Engineer: A tryptophan on a strand, in a site it shares with phenylalanines and several arginines, marks this face of the bacterial mutator protein MutT4.

The target sequence is MTRTHSDSDEFSAGGVVVRHFRGRPFICAVEPRAGVLALPKGHVEPGETPLEAAVREVREETGLTVEPLEEIGDTRYWYTRGGRKVSKRVVFFLCRYRSGALRDYDRSEVLGAQWLPLDEAPERLSYPGERKIAARARELVARQWPQEPCGR

The starting minibinder, 66 residues long, is ERRYSFDEIERELREDRAAGELSDSEFDAVMAFLRNRIAANGIGPDQFSRRDLYKLLTFMMELRDQ

Co-folded model of the target and the binder:
Amino acid sequence: MTRTHSDSDEFSAGGVVVRHFRGRPFICAVEPRAGVLALPKGHVEPGETPLEAAVREVREETGLTVEPLEEIGDTRYWYTRGGRKVSKRVVFFLCRYRSGALRDYDRSEVLGAQWLPLDEAPERLSYPGERKIAARARELVARQWPQEPCGR
Amino acid sequence: ERRYSFDEIERELREDRAAGELSDSEFDAVMAFLRNRIAANGIGPDQFSRRDLYKLLTFMMELRDQ
Repeated sequence: MTRTHSDSDEFSAGGVVVRHFRGRPFICAVEPRAGVLALPKGHVEPGETPLEAAVREVREETGLTVEPLEEIGDTRYWYTRGGRKVSKRVVFFLCRYRSGALRDYDRSEVLGAQWLPLDEAPERLSYPGERKIAARARELVARQWPQEPCGR
Repeated sequence: ERRYSFDEIERELREDRAAGELSDSEFDAVMAFLRNRIAANGIGPDQFSRRDLYKLLTFMMELRDQ
């Protein structure tokens, strides 16, 4: 059964999509608006688990097909809509890239999509909560896919 | 912080092409990208940073996905 979100006004899920290229891990980041670099995410719909929502939102925003691996954690924040505060919770899953090309990102959802080095993500993502998620993802990836130095 | 030279990057790219992991047209595109970064950004031929390497790798990933 899906995790309840009764303690927030909005509940979303997203993915840290990991792709290795020449032995180095990269993640997928999106530009939801000019000057913002973020993880792909969106609302969990009725009848959908957060994990299912994460996979769907990644595909919808970036065109990527992914395999979810494990839950990384969540982040919480508020924003103002119509003069009232709205609380939001986003849960993120570590996902393995399977197929798709970022040139096929959904231009109606985001302004751009890119492969971002995982080493750089905790410093380059725009939202503090997502920076922490990326840092934790980096730790998980290092444990699950230890890499020996090699030529390339 | 480690720096990378143009010559060592080029050597590895030539090895990739010889191994069939990079086509001739891909090799040419990657070499053009690398030279343009030298010319446009004033990067010396032995002053490539880790970030410069990551930008190269990202370009290669995008090229591969075409």

How do they meet?

Analyst: Mostly through the binder's third helix, where M61 lies against that tryptophan, the target's W115. All structures and binding changes here are computed predictions, not measurements. Each round edits the template, meaning the best design so far.

Engineer: Would Q47N tighten or loosen the binder's grip on the target?

Analyst: Neither, by the prediction, so the template stays. Binder position 47 is in a loop, and neither glutamine nor the shorter asparagine makes a lasting contact with the target.

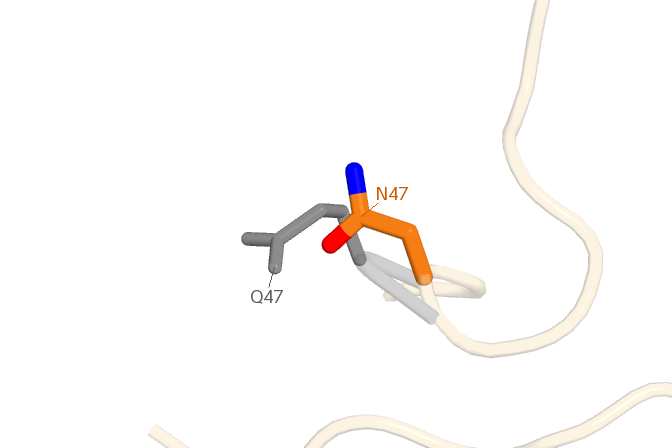
Q47N, with no target residue near enough to draw; close-ups show the old side chain in gray, the new in orange and target residues in blue. In every panel, a dashed line is a polar contact in that particular model; the discussion ignores those that don't recur across predictions.

Engineer: Is T58M, in helix 3, harmful or helpful?

Analyst: Neither, apparently: predicted binding is about the same. Threonine only grazes the target's F26 and W115, whereas methionine rests against F26 and P117. The added nonpolar contact brings no clear benefit, and T58 stays.

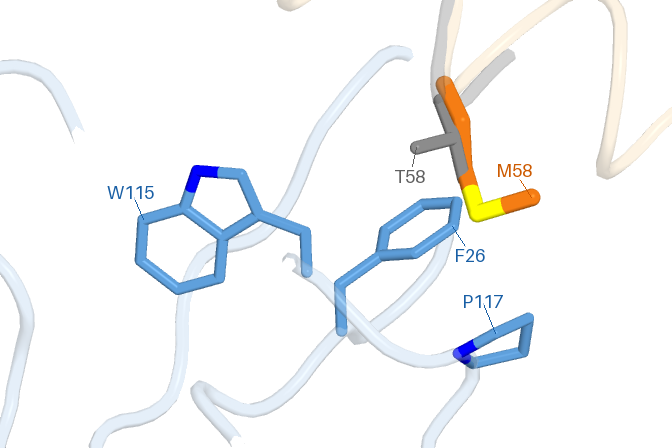
T58M beside target residues F26, W115 and P117.

Engineer: Does E12D+L53D+M61V bind more tightly or more loosely than the template?

Analyst: More loosely, the prediction says, so it is dropped. In helix 3, valine keeps methionine's contacts with the target's R19, F21 and W115 but loses F26, while D53 gains a salt bridge to target R24. In helix 1, position 12 loses a faint touch on target G151. Losing F26 or replacing a leucine with a charge could be costly, but this round cannot separate the edits.

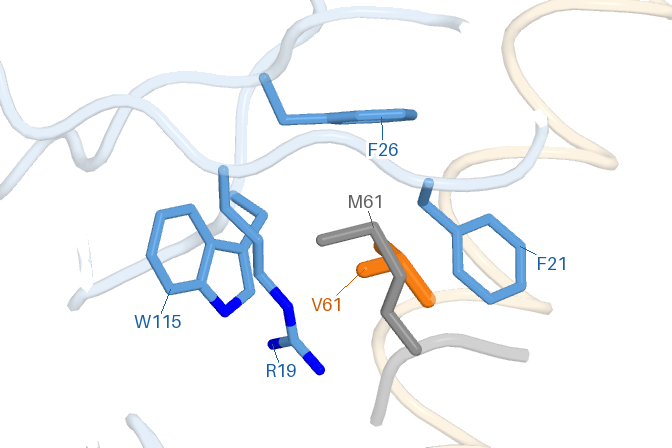
M61V among target residues R19, F21, F26 and W115.

Engineer: Hypothetically, would M60I make binding worse or better?

Analyst: Worse, as modelled, so M60 stays. This helix 3 methionine lies against the target's F21 and R22, and isoleucine reaches only F21. The longer, more flexible chain probably spans that surface better.

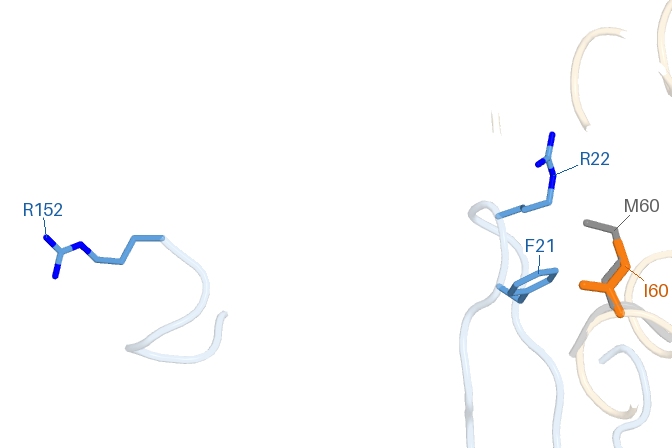
M60I with target residues F21, R22 and R152.

Engineer: Would M61I disrupt binding?

Analyst: No, predicted binding looks undisturbed, and the template is unchanged. Isoleucine gives up the target's R19 but still covers F21, F26 and W115. That suggests a branched nonpolar residue can serve here when it reaches those aromatic rings.

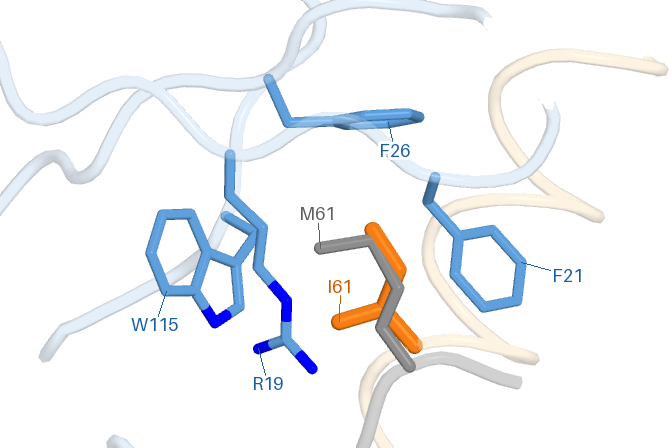
M61I among target residues R19, F21, F26 and W115.

Engineer: Would R51N, in helix 3, tighten or loosen the grip?

Analyst: Tighten it, by the prediction, and it enters the template. Arginine forms a salt bridge with the target's E120 but sits near the like charge of R124. Asparagine instead hydrogen-bonds to target E31, and the binder shifts. Binder E1 now pairs with target R124 and binder E21 with target R22, while Y54 leaves target D119 and L57 leaves target F21. Relief of repulsion and the new seating may both contribute.

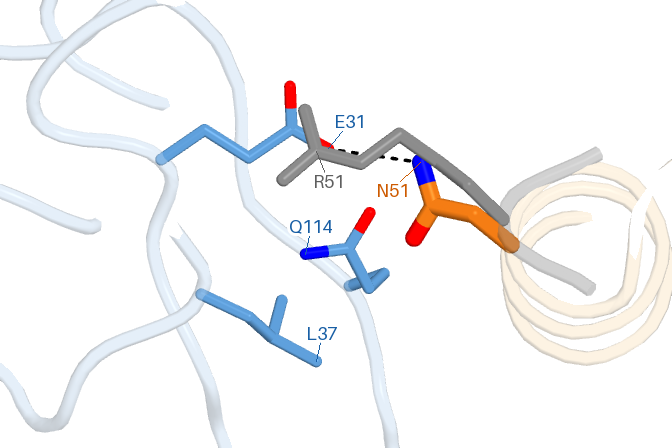
R51N with target residues E31, L37 and Q114, the old binder overlaid on the new pose.

Engineer: Is L22M harmful or helpful?

Analyst: Neither, as computed, so L22 stays. Either side chain in this binder loop only brushes the target's R22. The hydrogen bond from binder N51 to target E31 disappears without evident cost, hinting that it matters little.

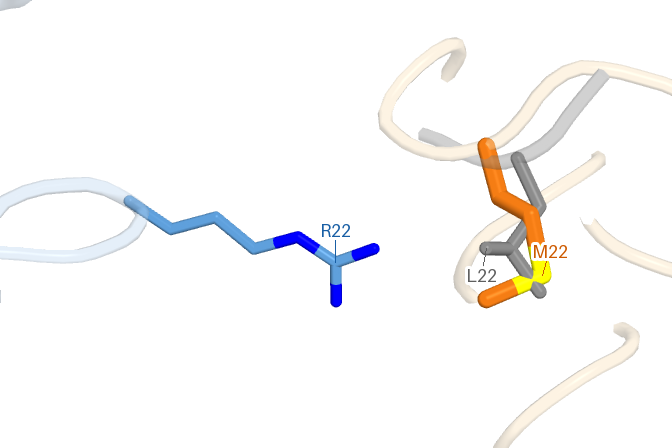
L22M near target residue R22.

Engineer: Does the E62R variant bind more tightly or more loosely than the template?

Analyst: Far more loosely, in the prediction, and it is discarded. In the template, E62 on helix 3 nestles against the target's A101 and L102, hydrogen-bonds to W115 and the backbone of L102 and R103, and forms a salt bridge with R103. Arginine keeps none of this, and the binder takes a different pose. A carboxylate can accept backbone hydrogen bonds and pair with a positive charge, while an arginine is probably repelled.

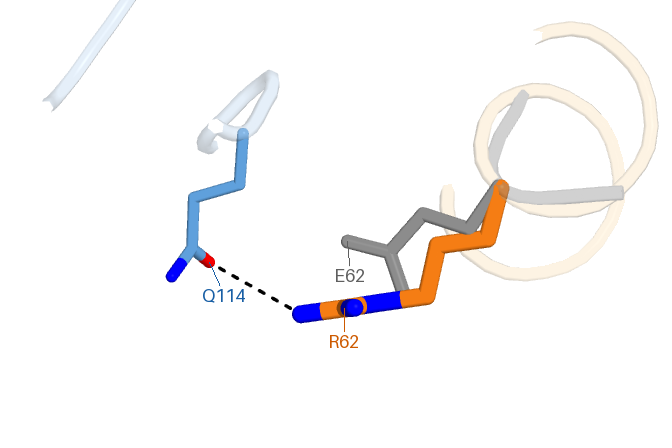
E62R with target residue Q114, the old binder overlaid on the new pose.

Engineer: Hypothetically, would E12T+I38M+R64A make binding worse or better?

Analyst: Better, as modelled, and all three join R51N in the template. Positions 12 and 38, in helices 1 and 2, have no stable target contact before or after. In helix 3, R64 sits near the target's positive R22, whereas alanine removes that charge and lightly touches target F21. Binder K55 also settles against target Q114, and N51 loses its bond to target E31. Reduced repulsion is plausible, but no single edit can take the credit.

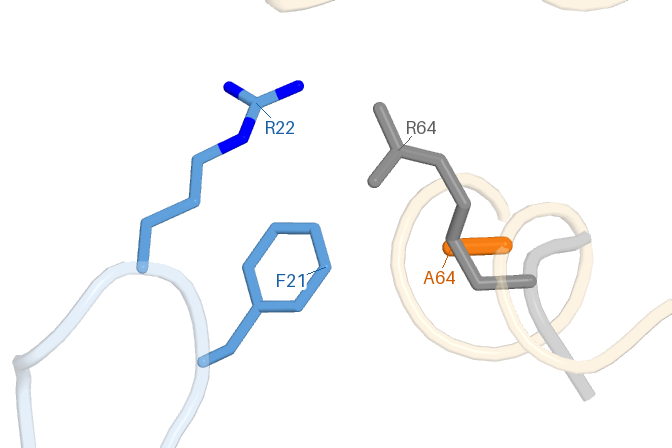
R64A beside target residues F21 and R22.

Engineer: Would D16E, in helix 1, disrupt binding?

Analyst: No, computed binding is about level, and D16 stays. Both acids form a salt bridge with the target's R22, so either length seems to serve, although binder E21 no longer rests against that arginine.

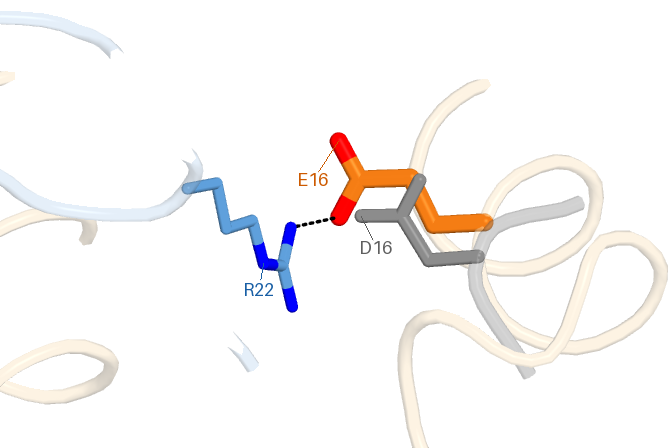
D16E beside target residue R22.

Engineer: On the present template, would E62R tighten or loosen the grip?

Analyst: Loosen it greatly, by the prediction, so E62 stays. The contacts with the target's A101, L102 and R103 vanish again. The binder shifts, its E1 loses target R124, and its R50 trades target E120 for D119. The intervening edits evidently do not make up for losing hold of that target loop.

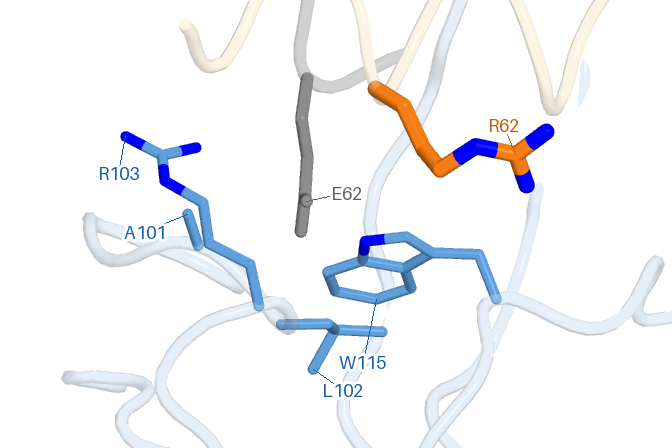
E62R with target residues A101, L102, R103 and W115.

Engineer: Is L57M harmful or helpful?

Analyst: Helpful, according to the prediction, and it is carried forward. In the template, this helix 3 leucine only skims the target's F26. Methionine lies against both F26 and P117, probably because its longer, unbranched chain reaches farther across that nonpolar patch.

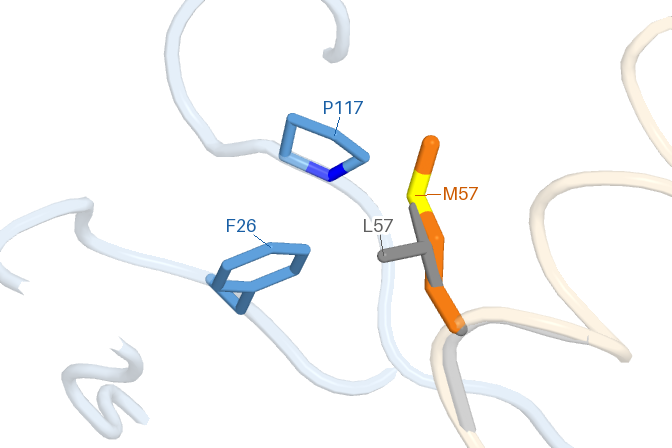
L57M beside target residues F26 and P117.

Engineer: Does Y54L bind more tightly or more loosely than the template?

Analyst: More loosely, as modelled, so Y54 stays. From helix 3, tyrosine lies across the target's Q114, L116, P117, E120 and R124, hydrogen-bonding to E120 and R124. Leucine touches only P117 and R124, and its side chain cannot hydrogen-bond. Binder K55 also loses its salt bridge to target E31 and its snug fit against Q114, and M57 loses target P117. The ring and hydroxyl seem to help seat the neighbouring residues too.

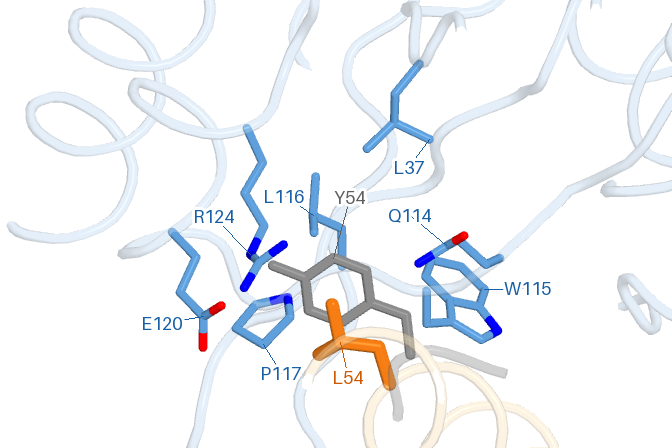
Y54L with target residues L37, Q114, W115, L116, P117, E120 and R124.

Engineer: Hypothetically, would Q47N make this template worse or better?

Analyst: Neither better nor worse in predicted binding, and it is not kept. With either amide, the loop position still makes no lasting contact with the target.

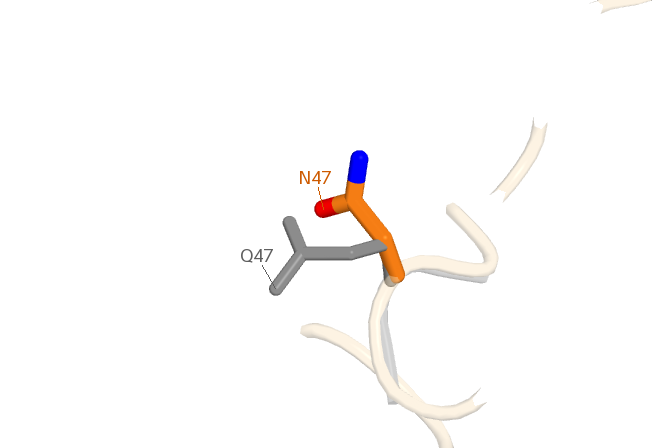
Q47N, with no target residue close enough to show.

Engineer: Would R50S, in helix 3, disrupt binding?

Analyst: Yes, predicted binding weakens, so R50 stays. Arginine sits near the target's positive R24 and R124, but it also forms a salt bridge with E120 and lies along R124. Serine offers only a hydrogen bond to R124, and binder M57 exchanges target P117 for F21. The salt bridge and long side chain apparently outweigh the repulsion.

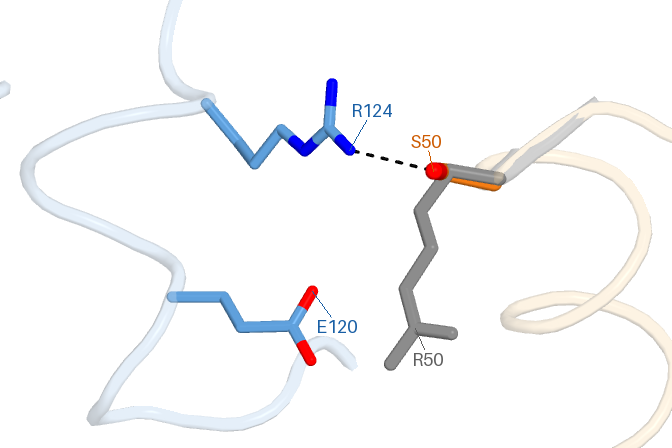
R50S beside target residues E120 and R124.

Engineer: Would R50H+Y54V+E62W tighten or loosen the grip?

Analyst: Loosen it greatly, as computed, and the template stands. Histidine replaces the salt bridge to the target's E120 with a hydrogen bond, valine retains only target P117, and tryptophan finds no stable contact in place of glutamate's hold on the target loop. The binder shifts, and its K55 loses target Q114. Each edit gives something up, so the blame cannot be apportioned.

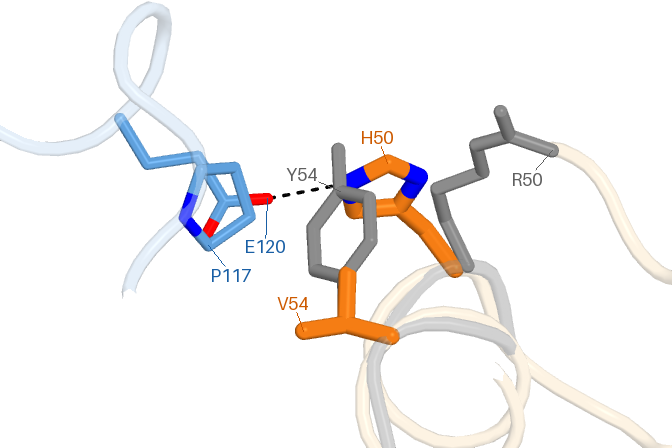
Y54V and R50H with target residues P117 and E120, the old binder overlaid on the new pose.

Engineer: Which design comes out best overall?

Analyst: The one carrying E12T+I38M+R51N+L57M+R64A. It is predicted to bind far better than the start, and its interface is modelled with confidence.

Its sequence is ERRYSFDEIERTLREDRAAGELSDSEFDAVMAFLRNRMAANGIGPDQFSRNDLYKLMTFMMELADQ

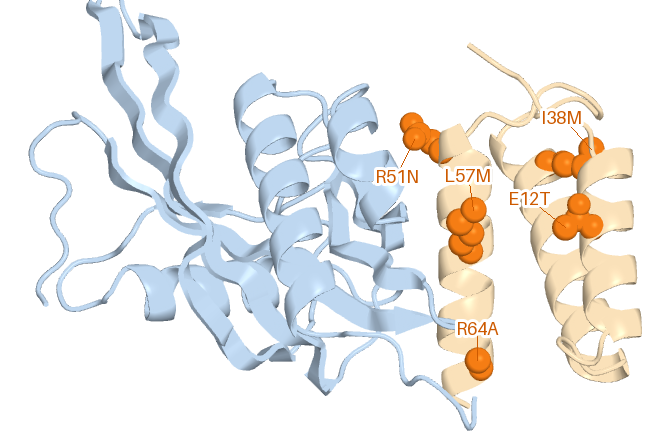
The whole final complex, with the target pale blue, the binder pale orange and side chains that differ from the start as orange spheres.

Engineer: What does this target want from a binder?

Analyst: The predictions favor a helix with a nonpolar centre and polar anchors on either side. One anchor is glutamate at binder position 62, holding the target loop from A101 to R103. The other is tyrosine at 54, lying over target P117 and bonding to E120 and R124, supported by arginine at binder position 50. Between them, methionine at 57 reaches target F26 and P117, and methionine at 61 covers target F21, F26 and W115. In the starting pose, isoleucine is tolerated at 61 but does worse than methionine at 60.

Around the edge, the modelled charges are largely complementary: binder D16 and E21 meet target R22, D65 meets target R19, and K55 meets target E31. The favored design also has neutral residues in place of arginine at 51 and 64, though the edit at 64 is never tested alone.

The predictions argue most strongly against reversing the charge at 62, and also against shrinking the tyrosine at 54. They caution too against removing every arginine near a like charge, since the one at 50 appears to give more than it costs.